Side-chain swaps in an antibody Fv designed against the enamine deaminase RidA

The target was RidA, an enamine deaminase from Streptomycetaceae. The site addressed by the Fv combined exposed loops with neighbouring helices and carried both acidic and nonpolar side chains. Every structure and every effect on binding described here was computed, not measured.

Target sequence: MSRELIVRGKVPGYRYSPGVVVGDTAYLAGHFGVDGEGKLVADDVAGQGRRALENMGATLAAAGMRLGDVVSMRVWLTTYDDMPAFDAVYGEFFATDPPARTAFMVQRLPLGAAVELDAIAVRDSAEVKARLA

Starting Fv: VH: DVQLQESGPSLVKPSQTLSLTCSVTGDDIAYDRYSWIRKFPGNRLEYMGFVFPKDNTLYNPSLKSRISITRDTSKNQYYLDLNSVTTEDTATYYCANRSFQYWGQGTLVTVSA VL: DIVLTQSPATLSVTPGNSVSLSCRASQSISILLHWYQQKSHESPRLLIKYATILRSGIPSRFSGSGSGTDFTLSINSVETEDFGMYFCQQNHDGKRTFGGGTKLEIK

Co-folded model of the target and the binder:
Amino acid sequence: MSRELIVRGKVPGYRYSPGVVVGDTAYLAGHFGVDGEGKLVADDVAGQGRRALENMGATLAAAGMRLGDVVSMRVWLTTYDDMPAFDAVYGEFFATDPPARTAFMVQRLPLGAAVELDAIAVRDSAEVKARLA
Amino acid sequence: DVQLQESGPSLVKPSQTLSLTCSVTGDDIAYDRYSWIRKFPGNRLEYMGFVFPKDNTLYNPSLKSRISITRDTSKNQYYLDLNSVTTEDTATYYCANRSFQYWGQGTLVTVSA
Amino acid sequence: DIVLTQSPATLSVTPGNSVSLSCRASQSISILLHWYQQKSHESPRLLIKYATILRSGIPSRFSGSGSGTDFTLSINSVETEDFGMYFCQQNHDGKRTFGGGTKLEIK
């Protein structure tokens, strides 16, 4: 099996791919609320989280996928006090049938960021086939 | 405990540059974001902007062409420069940290001829 | 820009009574609304973040409620040290703005 590299949105000078696709599965690197120059667009978790999700969507679009194809999300925060604000923004993108999610606190994030996101997406997986109990 | 203190001139003439210093103790400014806020006569507050780690800045668009926020991590200080001031820039200027938990005491700057 | 309208502009109260202060946003800001107190000759003090979360060290007589466009700061049994200015602030789109303030004064 070979891999496809997503290069859109890569910050120059760092050793990583914004995403790697193997078959129908995309493995995404950490995403931040940054503009095209790699600068944070807001001073807090809400603005950064919204842009991080938008940036993740753009990374997925380069591989013919969309945020609805995300099946697993990790949320990296620097304080749990930020969780309600992040979750409010997160709900703008994942209102129904959200992906699996893990959130936790780290001491510091790159750029002094308030939030970092990574994800695993599977092509054309957005439609819910069943609700298992 | 984190403490912030503003310093600089209390009187500035129109068309000059207003320059203020925020001195921080109890925290390392290399690892947090610090902001400037001002309060006009009549109690109106305006967020001016901030500086990120690695000297990235984000400014209030209404001030974009006149404002500069910089820092010196070796002195644990950050700075406000506001160019081409007018009497409408008369205000009390505050510095604050990322969470707005810690504020300086504020410094009144009067712009008059 | 998102405009925050605070009402009333001035609120006179006898200590021991309860009050509610209103902040209305020009568009939905979800829960991204913060409340500050500023007493005479002091710096602003963060009371409540994200509409409802009381900051550590703030008395429990303060509480916040609301989401979307309508927000309320409530003070149960106002004490003499509570008199001063109260401001709301939003950060929905990364461009922070403040309300015009409500002055809480002794009746």

Numbering is sequential along each chain. Binder residues are marked VH or VL, and unmarked residues belong to the target. In the starting model, VH lay against the loop from Lys39 to Asp43 and reached Tyr14, Arg108 and Gly112. VL covered Asp43, Asp44, Ala46 and the helical stretch from Asp81 to Ala88. Each variant was made from, and compared with, the best design up to that point, termed the parent sequence.

When VL p.Leu32Pro was made in CDR-L1, predicted binding to the target fell sharply. The leucine had rested on Ala46 and Ala85, whereas the variant could not be placed reliably on the target. Proline probably filled that nonpolar space poorly and may also have strained the loop backbone.

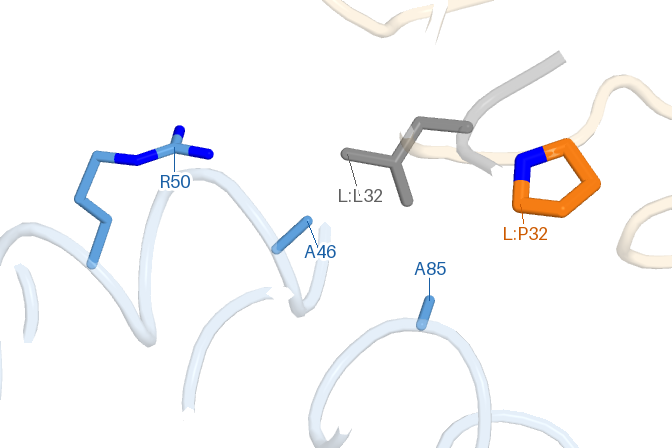
VL p.Leu32Pro is shown with target Ala46, Arg50 and Ala85, with the old side chain in gray, the new one in orange and target residues in blue. These views use one predicted model apiece and draw its polar contacts as dashes; only those that persist from model to model count as bonds in the text.

Modeling suggested that, upon VL p.Leu32Tyr, the binder lost affinity for the target. Again no trustworthy binding geometry emerged. Together with the proline result, this implied that the surface formed by Ala46 and Ala85 suited the size and shape of leucine better than either ring.

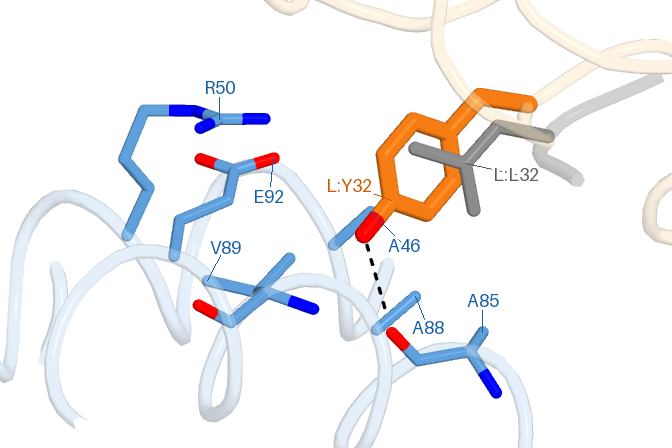
VL p.Leu32Tyr is shown with nearby target residues including Ala46, Ala85 and Ala88.

For VH p.Phe52Arg in CDR-H2, the computed comparison with the parent sequence came out far worse. The phenylalanine had lain against Leu40, Ala42 and Asp43, and the arginine variant had no dependable placement. Despite the nearby aspartate, a long, charged side chain may have been hard to accommodate beside the nonpolar part of this loop.

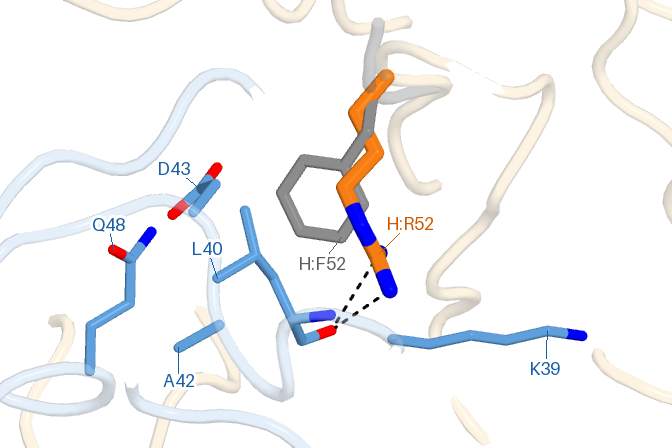
VH p.Phe52Arg is shown with nearby target residues including Leu40, Ala42 and Asp43.

The complex between the target and the VL p.Arg96Lys variant was predicted to be less tight than that of the parent sequence. This CDR-L3 arginine had pressed against Asp43 and formed salt bridges with Asp43 and Asp44; with lysine, the model settled on no convincing arrangement. Because the charge was conserved, the reach and broad hydrogen-bonding surface of the guanidinium group probably mattered.

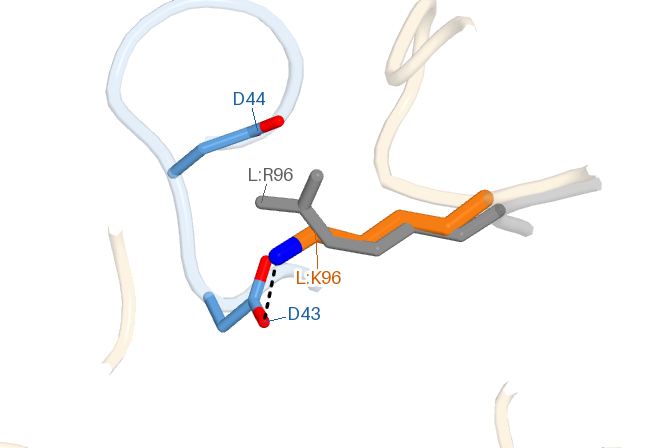
VL p.Arg96Lys is shown with target Asp43 and Asp44.

Relative to the parent sequence, VL p.Ile53Leu in CDR-L2 was predicted to favor complex formation strongly. Isoleucine had touched Pro84, whereas leucine lay against Asp81. Across the interface, VH Asp27 gained a salt bridge with Arg108, VH Pro53 reached Leu111, and VH Arg33 hydrogen-bonded to the Gly112 backbone. Packing of VH Arg33 on Asp43 and of VH Phe50 on Ala42 was lost, as was the hydrogen bond from VH Tyr47 to Asp43. Moving the side-chain branch point thus appeared to let the whole Fv settle differently. This variant became the parent sequence.

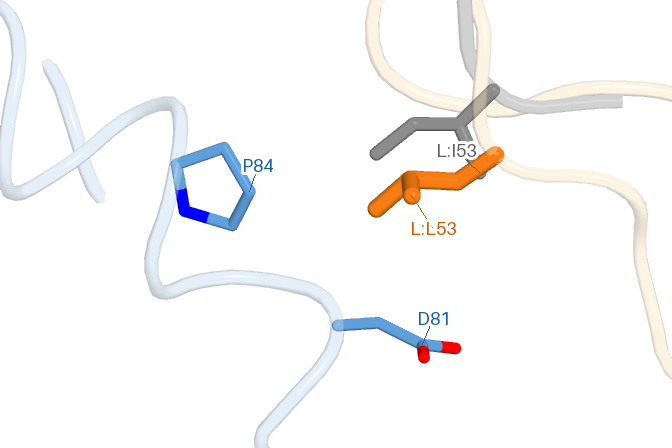
VL p.Ile53Leu is shown with target Asp81 and Pro84.

With VH p.Asp27Gly introduced into CDR-H1, predicted binding went down. The salt bridge with Arg108 disappeared, and glycine made no lasting contact in its place. VH Arg33 also lost its hydrogen bond to the Gly112 backbone. Renewed contacts of VH Arg33 and VH Tyr47 with Asp43 apparently did not compensate, suggesting that the charge pair helped anchor this edge of the interface.

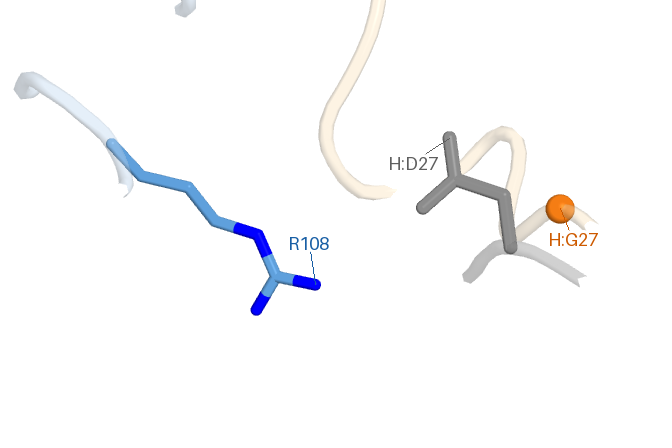
VH p.Asp27Gly is shown with target Arg108.

Modeling indicated that VH p.Pro53Ala in CDR-H2 cost the binder affinity. Proline had packed against Leu111 and Gly112, but alanine held on to neither. VH Phe52 shifted from Leu40 and Asp43 to Leu111, while VH Arg33 and VH Tyr47 regained contacts with Asp43. The proline ring plausibly supplied both a nonpolar surface and a defined loop shape.

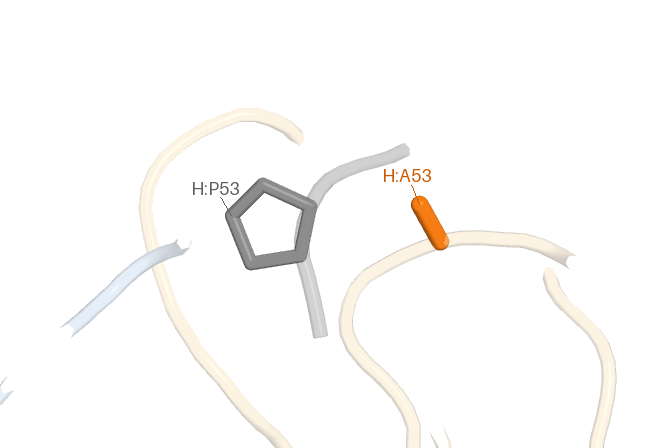
VH p.Pro53Ala is shown with the old binder superimposed on the new pose and no target residue close enough to be drawn.

For VH p.Asp27Trp combined with VH p.Leu58Val, the prediction was far worse than for the parent sequence. The aspartate had paired with Arg108 and the leucine had covered Ala42 and Asp43, but the variant gave no reliable model of the complex. Loss of the charge, the bulk of tryptophan and the shorter reach of valine could each have contributed, and their effects could not be separated.

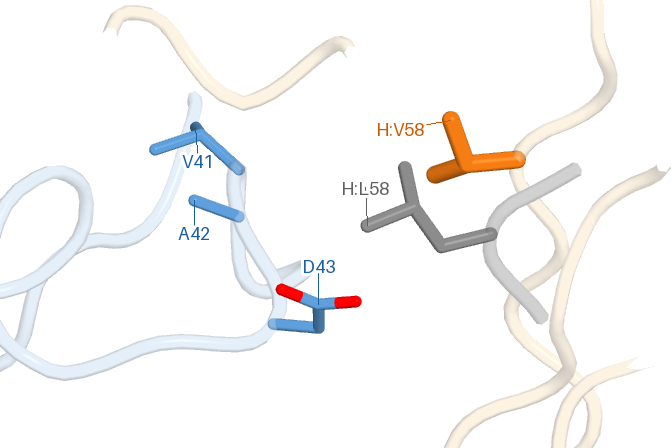
VH p.Leu58Val is shown with target Val41, Ala42 and Asp43.

The VH p.Leu58Arg variant was expected to bind the target less tightly than the parent sequence did. In place of leucine's packing on Ala42 and Asp43, arginine formed a salt bridge with Asp35, hydrogen-bonded to the Leu40 backbone and lay against Val41. Contacts also appeared between VH Arg33 and Asp43, VH Phe50 and Ala42, and VH Lys54 and Tyr14. These gains did not explain the outcome, although the cost of stripping water from a charged group may have outweighed them.

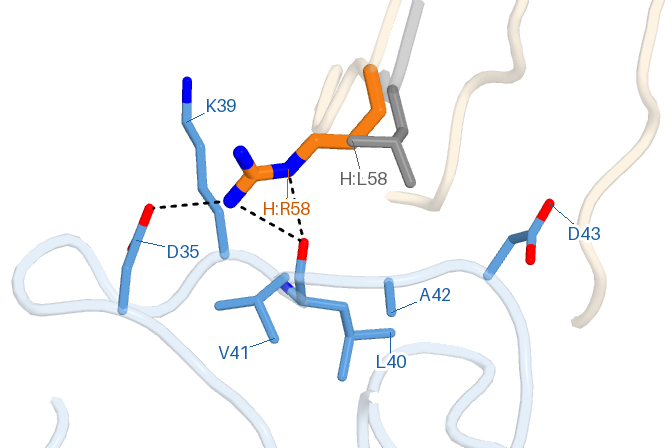
VH p.Leu58Arg is shown with nearby target residues including Asp35, Leu40, Val41, Ala42 and Asp43.

Relative to the parent sequence, VH p.Pro53Val seemed in the model to disfavor complex formation strongly. Like alanine, valine kept no stable contact with Leu111 or Gly112. VH Arg33 packed on Asp43, and VH Phe52 ceased to do so. As a larger nonpolar side chain did not replace proline either, the ring's shape and backbone constraint probably counted for more than hydrophobicity.

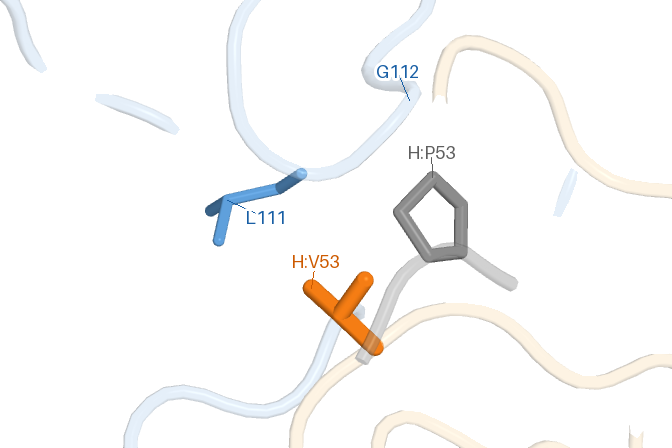
VH p.Pro53Val is shown with target Leu111 and Gly112.

When VH p.Ser99Asp was made in CDR-H3, predicted binding went up. Neither serine nor aspartate touched the target consistently, so direct contacts offered no explanation. An indirect effect on loop conformation was possible. The swap was carried into the parent sequence.

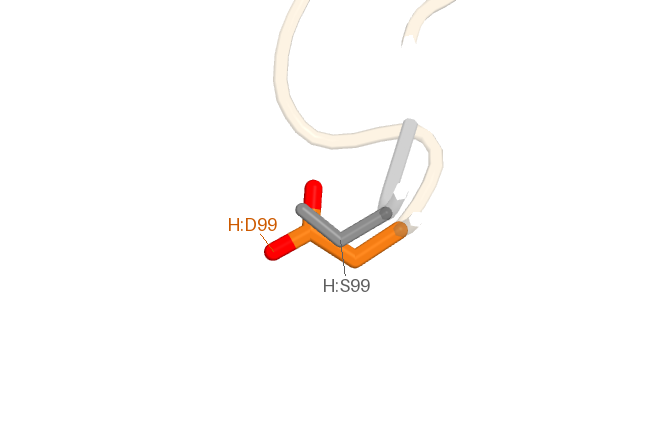
VH p.Ser99Asp is shown with no target residue close enough to be drawn.

Modeling suggested that, upon VH p.Phe52Gly together with VL p.Asn91Ser, the binder gained affinity. Glycine gave up the phenylalanine's packing on Leu40 and Asp43, while serine preserved the asparagine's hydrogen bond and packing with Asp44. VH Phe50 now reached Leu40, VH Arg33 lay against Gly112 and VH Tyr47 hydrogen-bonded to Asp43, although VH Leu58 left Asp43. Neither swap could be credited alone, and both were retained. The aromatic ring was dispensable in this setting, so the earlier result with arginine more likely reflected what had been introduced than what had been removed.

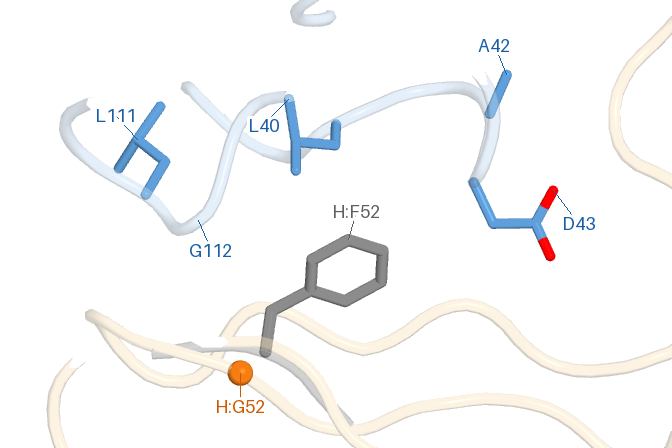
VH p.Phe52Gly is shown with nearby target residues including Leu40, Asp43 and Gly112.

For VL p.Gly94Asn in CDR-L3, the computed result was better than for the parent sequence. Glycine had made no persistent contact, whereas asparagine hydrogen-bonded to the backbone at Val41 and Asp43. VH Arg33 also gained a salt bridge with Asp43, and VL Tyr50 gained a hydrogen bond and packing with Asp44. The small amide probably suited the exposed main chain and helped seat the surrounding residues. This variant became the parent sequence.

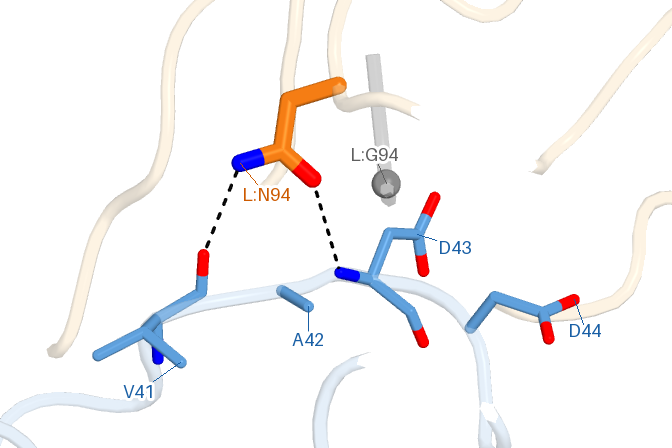
VL p.Gly94Asn is shown with target Val41, Ala42, Asp43 and Asp44.

The complex between the target and the VL p.Ser30Ile variant was predicted to be about as tight as that of the parent sequence. Both side chains merely grazed Ala88, so the added nonpolar bulk at this CDR-L1 position presumably buried little surface. The swap was not retained.

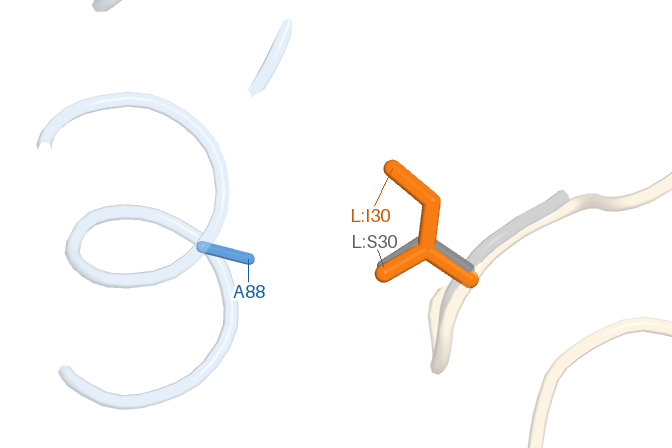
VL p.Ser30Ile is shown with target Ala88.

The best design overall carried VH p.Phe52Gly and p.Ser99Asp with VL p.Ile53Leu, p.Asn91Ser and p.Gly94Asn. It was predicted to bind far better than the starting Fv, and its interface was modelled with confidence.

Final Fv: VH: DVQLQESGPSLVKPSQTLSLTCSVTGDDIAYDRYSWIRKFPGNRLEYMGFVGPKDNTLYNPSLKSRISITRDTSKNQYYLDLNSVTTEDTATYYCANRDFQYWGQGTLVTVSA VL: DIVLTQSPATLSVTPGNSVSLSCRASQSISILLHWYQQKSHESPRLLIKYATLLRSGIPSRFSGSGSGTDFTLSINSVETEDFGMYFCQQSHDNKRTFGGGTKLEIK

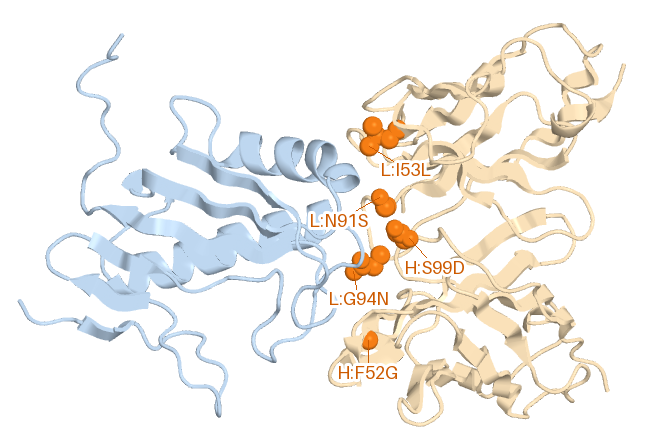
The whole final complex is shown with the target in pale blue, the binder in pale orange and side chains that differ from the start as orange spheres.

Taken together, the predictions favored a binder that met the target's Val41 to Asp44 segment with well-placed polar groups: arginines at VH 33 and VL 96 for Asp43, a small hydrogen-bonding residue at VL 91 for Asp44, and asparagine at VL 94 for the backbone. They also favored an acidic residue at VH 27 opposite Arg108, proline at VH 53 against Leu111 and Gly112, and leucines at VL 32, VL 53 and VH 58 against Ala46, Asp81 and Ala42, respectively. Aspartate at VH 99 helped without direct contact, and glycine at VH 52 was supported only alongside serine at VL 91. In the final model, VL Lys49, VL Tyr50 and VL Arg55 engaged the Asp81 and Asp82 patch, and VH Arg98 bonded to Thr78 and the backbone of Gly112 and Ala113, though none of these binder positions was varied. The predictions disfavored proline or tyrosine at VL 32, lysine at VL 96, alanine or valine at VH 53, loss of the acid at VH 27, and arginine at VH 52 or VH 58, even though the target surface nearby was acidic.